Designing a nanobody against a plasmid stabilization system protein

The target is a plasmid stabilization system protein from Candidatus Gottesmanbacteria: MPLILPIGKKIHKQIKKYSLQKKFDKQTKLLILNPNHSSLNLEILEPKHRCVYSFRLDRKFRALCLFDIQKQTIEIIKITVHYQ

The starting nanobody, numbered sequentially along its chain, is: QVQLVESGGGSVQAGGSLRLSCAASGSTLSEYVVGWFRQAPGKEREGVAALLGRYNVPYYADSVKGRFTVSLDNAKNTVYLQMNSLKPEDTALYYCAAGDDDIDDLLLPERYAYWGQGTQVTVSA

A model of the two together, with the target as the first chain:
């Protein structure tokens, strides 16, 4: 099971600004325990070799993260509005 | 606080390539989100790609995925947009822009505070 690295101050600020704490906790738990869960909508971003993923927080926001396959760690790097 | 200057625009036939540069002074681009935008005549400015400078992580609009590549050279404080397999519909005035690390819409021009002057890209059939 991968470990989510400590959340940076800028990410904490975004979570607070958009009142996303409960959604963030729920979705990061799913990312660890059941990454195929449909509510997560986990997607790999181009270029795929960088191992950057996007997953849903709610209807409006997504998180971007870096997965380090060697260390089995996930770093949350951005909260952003979902594009379609 | 940051000054941006684009270069590398020009004319090319369809299928060709161009490399745009966005050189920055005043602040290091690794502290910003850098976006590339374009505006064709009579159209609204649209996001093409972005780079999360802190992580050196690119993000692309669907219309350019696989054809365009964004990269950062920290030593030169310059972001590049490599444009391959160019199409006539890629014809536009291209801008680079920089925004704070906490912007929440990577392809929305209104989120970006600093802008370059633009460089013209023309792709002929």
């Amino acid at each position: 099971m991968p470990l989510i690295l400590p959340i940076g101050k800028k990410i904490h600020k975004q979570i607070k600004k958009y009142s996303l704490q409960k959604k963030f906790d729920k979705q990061t738990k799913l990312l660890i325990l059941n990454p195929n869960h449909s509510s997560l909508n986990l997607e790999i971003l181009e270029p795929k070799h960088r191992c950057v993923y996007s997953f849903r927080l709610d209807r409006k926001f997504r998180a971007l993260c870096l997965f380090d396959i060697q260390k089995q760690t996930i770093e949350i790097i951005k909260i952003t509005v979902h594009y379609q | 606080q940051v000054q941006l200057v684009e270069s590398g625009g020009g004319s090319v036939q369809a299928g060709g390539s161009l490399r745009l540069s966005c050189a920055a002074s005043g602040s290091t681009l690794s502290e910003y989100v850098v976006g590339w935008f374009r505006q064709a005549p009579g159209k609204e400015r649209e996001g093409v790609a972005a780079l999360l400078g802190r992580y050196n992580v690119p993000y692309y609009a669907d219309s350019v995925k696989g054809r365009f590549t964004v990269s950062l050279d920290n030593a030169k404080n310059t972001v590049y947009l490599q444009m391959n397999s160019l199409k006539p519909e890629d014809t536009a005035l291209y801008y680079c822009a920089a925004g704070d690390d906490d912007i929440d819409d990577l392809l929305l021009p209104e989120r970006y505070a600093y802008w370059g002057q633009g460089t013209q890209v023309t792709v002929s059939a």

Every structure and effect described here comes from computational prediction, not measurement.

Q: Do I103P and L107F, in the binder's CDR3, increase predicted binding, decrease it, or leave it unchanged?

A: They decrease it sharply, so the starting design remains the reference. There, I103 makes a backbone hydrogen bond to target K78, and L107 rests against target Y83. The candidate has no reliable bound structure. Proline lacks an amide hydrogen and constrains the backbone, which could disturb the first contact, but the bulkier F107 may also matter.

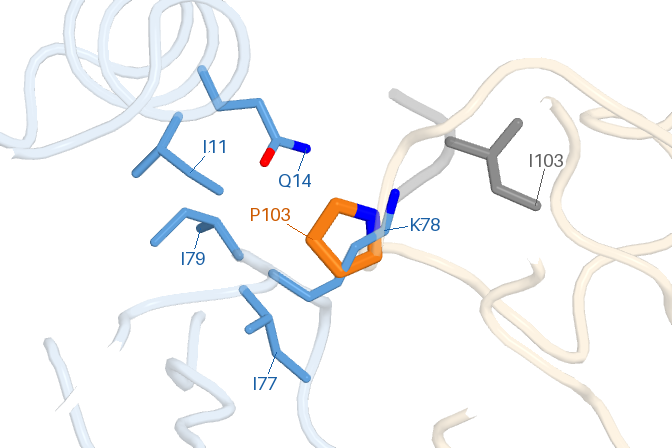
I103P overlaid on the reference pose near target Q14 and K78, with the old side chain gray, the new one orange and target residues blue. Dashes in these pictures mark polar contacts in a single prediction; the description keeps to bonds found in a majority of the models.

Q: Is the candidate with V57Y in CDR2 and D105L in CDR3 predicted to bind worse than the reference?

A: Yes, worse, and it is dropped. V57 lies against target V52 and I77, while D105 touches target V81 and Y83 and hydrogen-bonds to the latter. The candidate cannot be placed with confidence. Tyrosine may crowd those aliphatic strand residues, and leucine cannot make the aspartate's side-chain hydrogen bond.

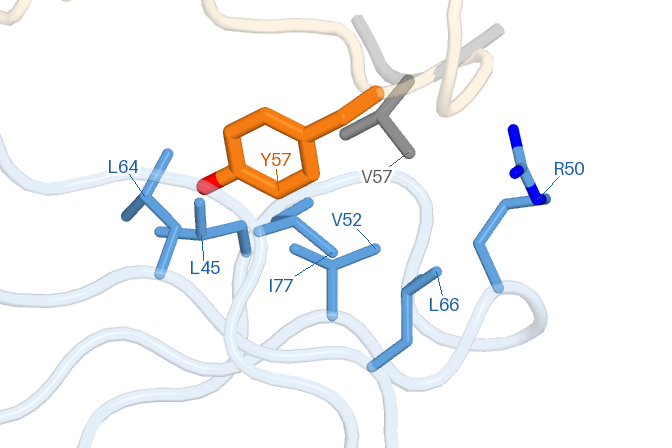
V57Y overlaid on the reference pose near target V52, L64 and I77.

Q: Would Y59L in CDR2 and L106E in CDR3 give the target a stronger predicted partner?

A: Yes, a much stronger one, which becomes the reference. L106 only grazed the target, whereas E106 forms a salt bridge with target K78 and a hydrogen bond to target T80, plausibly a better match for this polar stretch of strand. Y59 touched target L45, L64 and Y83; the smaller L59 sits against H82 and Y83. Binder D105 now hydrogen-bonds to target H82 and binder P58 bonds through its backbone to target Y83, although binder L52 and V57 lose touch with target I77. The gain belongs to the pair.

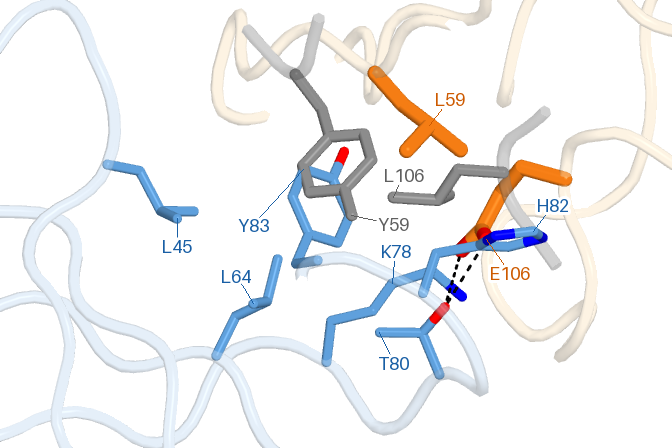
Y59L and L106E with target K78, T80, H82 and Y83.

Q: How does predicted binding respond to L52V in CDR2 together with I103Q?

A: It falls steeply, and the reference stays. Both original residues meet target K78, L52 by packing and I103 through its backbone. No dependable pose emerges for the candidate. Valine may be too short to reach the lysine, or polar glutamine may support the loop less well than isoleucine.

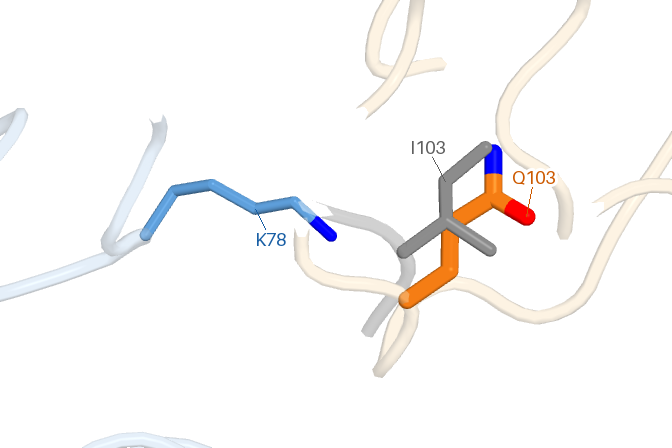
I103Q beside target K78.

Q: Is the candidate with Y55L and P58W, both in CDR2, a worse binder in the model?

A: Yes, far worse, and it is set aside. L55 keeps the tyrosine's contact with target I77 and adds a backbone hydrogen bond to target R50. W58 gives up the proline's bond to target Y83, instead pairing backbones with target E46 and lying against E46 and P47. The whole pose shifts: despite new contacts elsewhere, binder N56, L59 and D101 lose contacts with target R50, H82 and K10, respectively. The added contacts seem to cost a better overall fit.

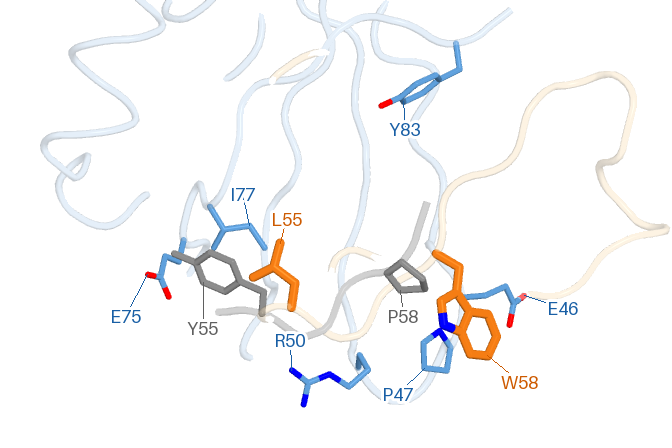
P58W and Y55L with target E46, P47, R50, I77 and Y83.

Q: Could Y55H and V57I, both in CDR2, make a stronger partner in the prediction?

A: Yes, a stronger one, and both are carried forward. H55 retains the contact with target I77 and gains a backbone hydrogen bond to target R50. I57 keeps the valine's contacts with target V52 and Y83 and also reaches L64, so its extra carbon may fill this hydrophobic patch better. Binder L52 gains contact with target Y83, while binder D104 loses its hydrogen bond to target Y18. The R50 bond is no guarantee of improvement, since L55 made it too.

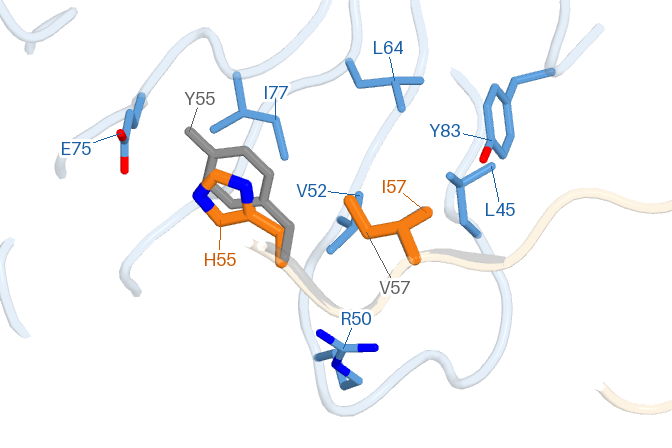
V57I and Y55H with target R50, V52, L64, I77 and Y83.

Q: With H55Y and D105I, does predicted binding rise, fall or hold steady?

A: It falls a long way, with no trustworthy pose, so neither is kept. H55 engaged target R50 and I77; D105 lay against target V81 and H82, hydrogen-bonding to the histidine. Earlier references accommodated Y55, which casts suspicion on replacing the polar aspartate with isoleucine, though neither change is tested alone.

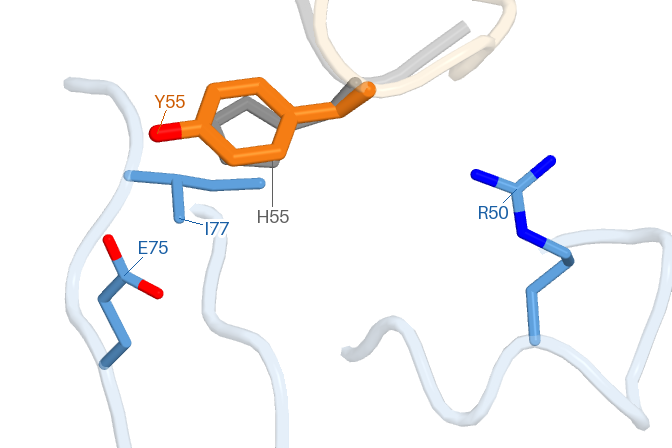
H55Y near target R50 and I77.

Q: Are L52F and H55K expected to leave the binder worse off than the reference?

A: Yes, much worse off, and both are discarded. L52 nestled against target K78 and Y83, and H55 met target R50 and I77. The candidate's placement is uncertain. Phenylalanine may be too bulky for its space, and lysine brings positive charge near the target's arginine.

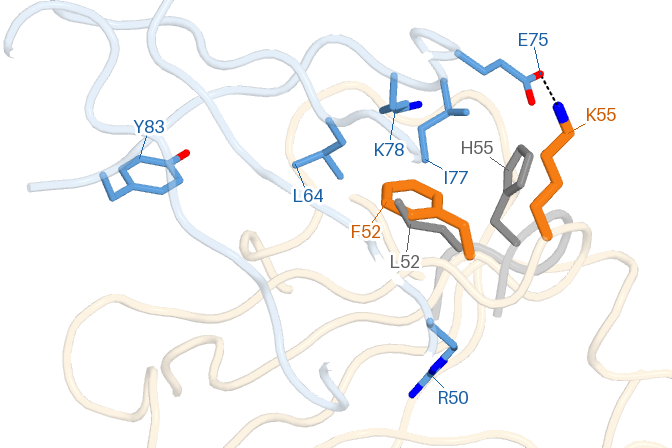
H55K and L52F with target R50, I77, K78 and Y83.

Q: Might L59V and I103E offer the target a stronger partner, as modelled?

A: No, a far weaker one, so the reference holds. L59 leaned on target H82 and Y83, and I103 bonded to target K78; the candidate yields no convincing complex. Glutamate near lysine sounds attractive, but that bond came from the binder's backbone, so the side chain need not face the charge. Shortening residue 59 may also hurt.

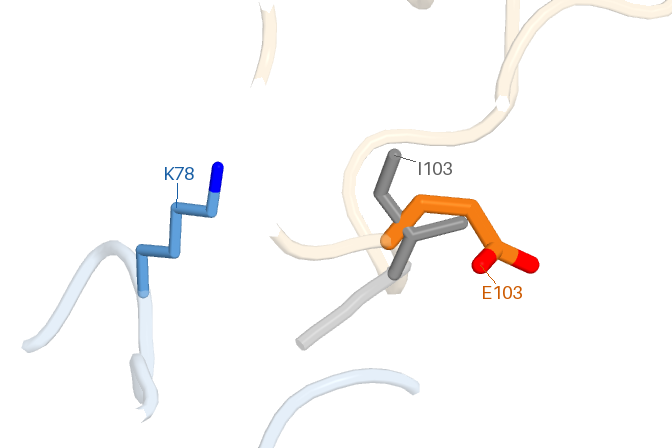
I103E beside target K78.

Q: What is the predicted effect on binding of R54F in CDR2 and D102L in CDR3?

A: A large decrease, and the candidate is dropped. Neither R54 nor F54 touches the target consistently. L102 preserves the aspartate's packing and backbone bond with target Q14 and adds contact with K10, while binder I57 gains target I77. These contacts do not explain the loss. One possibility is that an acid suits this lysine-rich helix better than a hydrophobic residue.

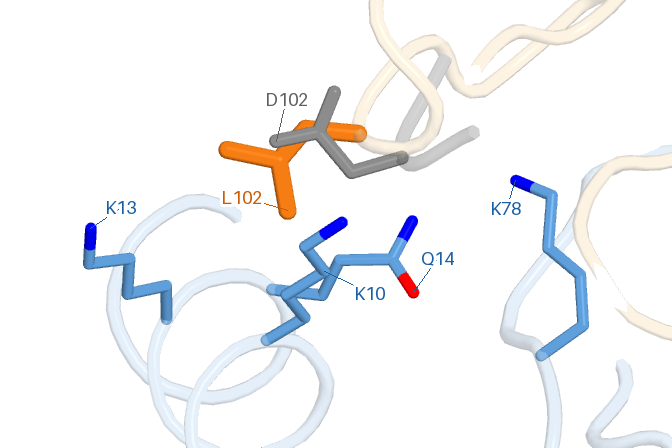
D102L with target K10, K13, Q14 and K78.

Q: Does the candidate with L52I and D104E, the latter in CDR3, bind worse than the reference in the prediction?

A: No, it binds better and becomes the reference. I52 touches target K78 and Y83 just as leucine did. E104 keeps the aspartate's packing against target Y18 and its backbone bonds to T80 and V81, while restoring the hydrogen bond to Y18 and reaching F61. Glutamate's extra methylene plausibly lets it serve both aromatic residues, though I52 may contribute as well.

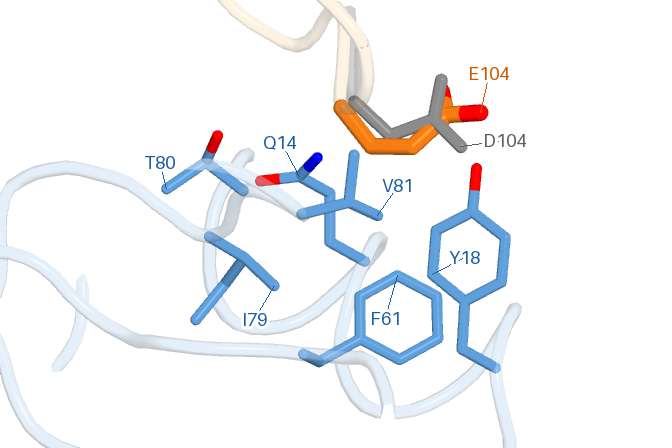
D104E with target Y18, F61, T80 and V81.

Q: Would L59V paired with I103L make a stronger computed partner?

A: No, a much weaker one, and neither is retained. V59 still touches target H82 and Y83, and L103 keeps the backbone bond to target K78. The contacts leave the drop unexplained; finer differences in side-chain fit or loop shape may be responsible.

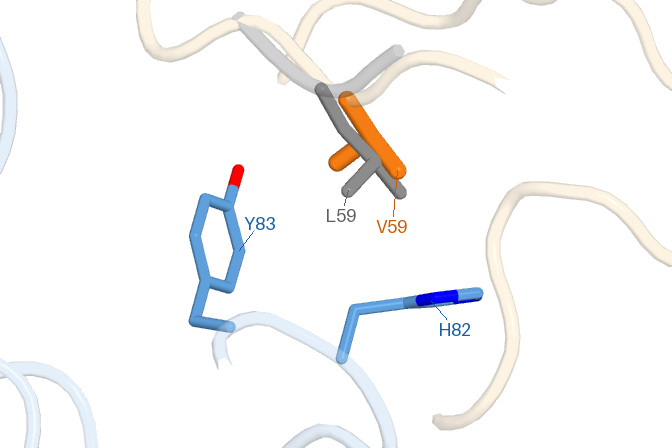
L59V with target H82 and Y83.

Q: Do V33D in CDR1 and E106Y raise predicted binding, lower it, or make no difference?

A: They lower it greatly, leaving no credible pose, and the reference stands. V33 only brushed target K78, whereas E106 formed the salt bridge to it and the hydrogen bond to target T80. Tyrosine cannot supply that charge pairing, and an aspartate at 33 apparently does not make up for it, or does harm of its own.

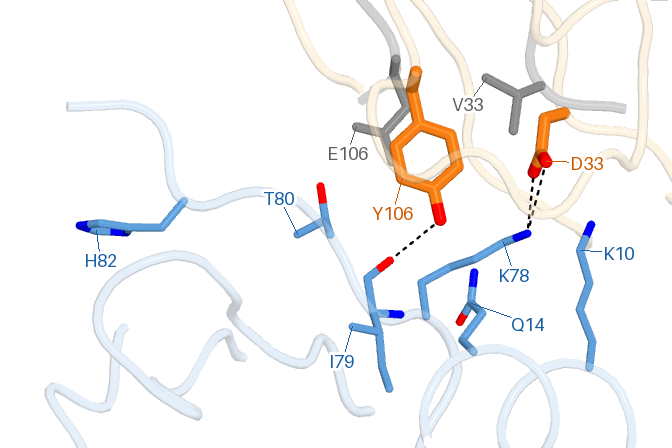
E106Y and V33D near target K78, T80 and H82.

Q: Is the candidate with D100E and E104I, both in CDR3, modelled as a worse binder?

A: Yes, far worse, so it goes no further. D100 had no lasting target contact, but E100 forms a salt bridge with target K10. I104 keeps the glutamate's backbone bonds and aromatic contacts and adds packing against target I79 and T80, yet loses the hydrogen bond to Y18. Binder N56 gains contact with target R50, and binder R111 comes close to target K17, a like charge. The lost bond and that repulsion may outweigh the additions.

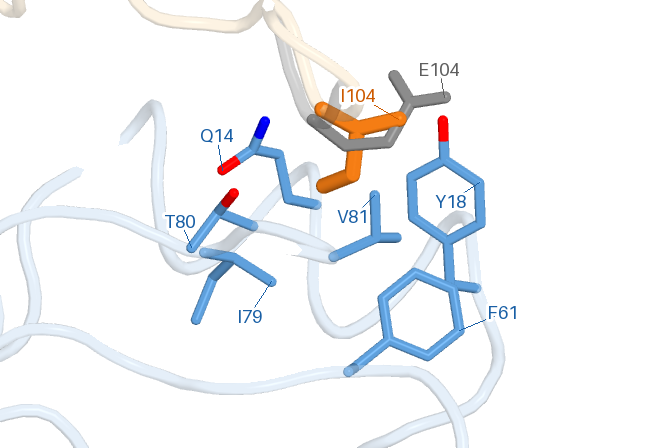
E104I with target Y18, F61, I79, T80 and V81.

Q: Could L59V combined with L107F give the target a stronger predicted partner?

A: No, a far weaker one, and the reference is unchanged. V59 retains target H82 and Y83, F107 touches H82 as leucine did, and binder E106 gains contact with H82 too. Nothing here accounts for the decline. L59V has now appeared with three different companions, always with a large loss, which suggests that leucine's length matters.

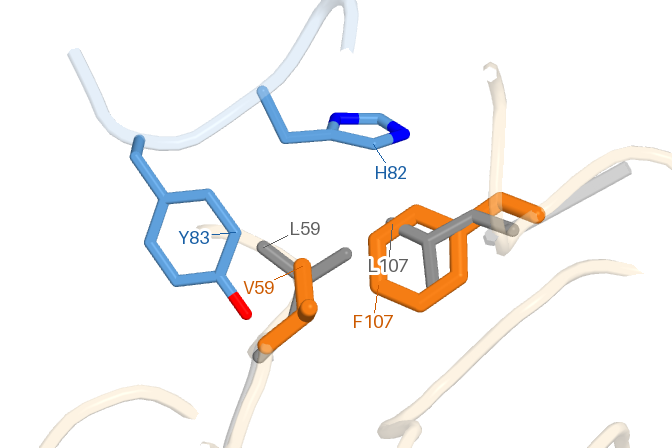
L59V and L107F with target H82 and Y83.

Q: Which way do D101Q and D102V, in CDR3, move predicted binding, if at all?

A: Sharply down, so both are rejected. D101 packed against target K10, formed a salt bridge with it and made a backbone bond to target K78; D102 engaged target Q14. The candidate has no well-defined pose. Removing neighboring negative charges probably weakens attraction to this basic surface.

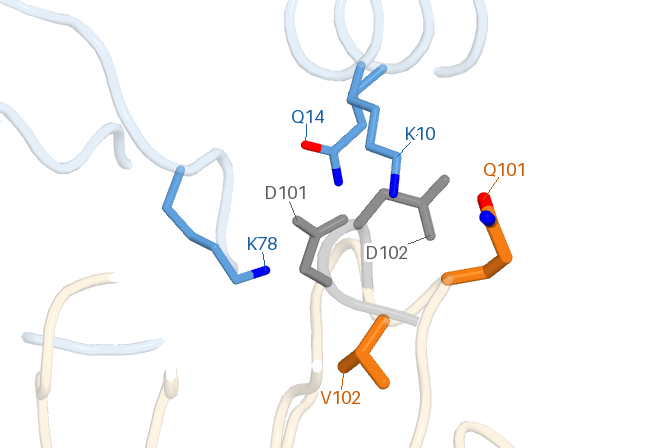
D101Q and D102V overlaid on the reference pose near target K10, Q14 and K78.

Q: Is the candidate with L59K and E104L expected to bind worse than the reference?

A: Yes, much worse, and it is not kept. K59 trades leucine's contact with target H82 for hydrogen bonds to T80 and Y83, still packing against the latter. L104 keeps the backbone bonds and packs more widely, adding target I79, T80 and V81, but cannot hydrogen-bond to Y18. Binder I52 and I57 lose target Y83, and binder L107 loses target H82. As with I104, extra hydrophobic contact may be a poor exchange for glutamate, though K59 could also be unsettling its neighbors.

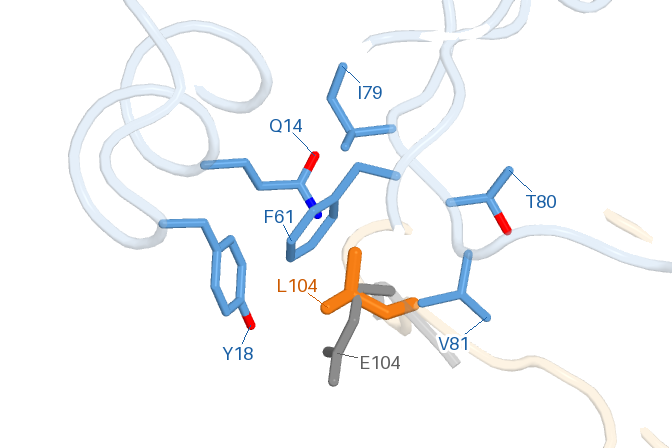
E104L with target Y18, F61, I79, T80 and V81.

The best design overall carries L52I, Y55H, V57I, Y59L, D104E and L106E. It has a confidently modelled interface and is predicted to bind far better than the starting nanobody.

Its sequence is: QVQLVESGGGSVQAGGSLRLSCAASGSTLSEYVVGWFRQAPGKEREGVAALIGRHNIPLYADSVKGRFTVSLDNAKNTVYLQMNSLKPEDTALYYCAAGDDDIEDELLPERYAYWGQGTQVTVSA

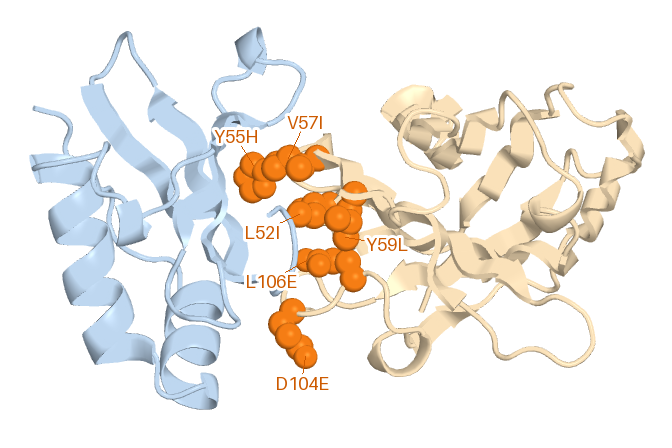
The final complex, with the target pale blue, the binder pale orange and the side chains that differ from the start as orange spheres.

What does this target want from a binder? The predictions favor an acidic CDR3: D101 paired with target K10, D102 beside target Q14, E104 reaching target Y18 and F61, D105 bonded to target H82, and E106 engaging target K78 and T80. Backbone bonds from binder positions 101, 103 and 104 hold the loop along the target's K78 to V81 stretch, with isoleucine preferred at 103 and leucine at 107.

In CDR2, the predictions favor medium aliphatic side chains: I52 against target K78 and Y83, I57 against target V52, L64 and Y83, and L59 against target H82 and Y83. Binder H55 covers target I77, while backbone bonds link H55 and N56 to target R50 and P58 to target Y83.

They disfavor replacing the acids at 101, 102 and 104 to 106 with uncharged residues, shortening L59, and introducing large aromatics at 52, 57 or 58 or lysine at 55 or 59. Because substitutions always come in pairs here, each preference is an inference, and added contacts alone do not ensure better predicted binding.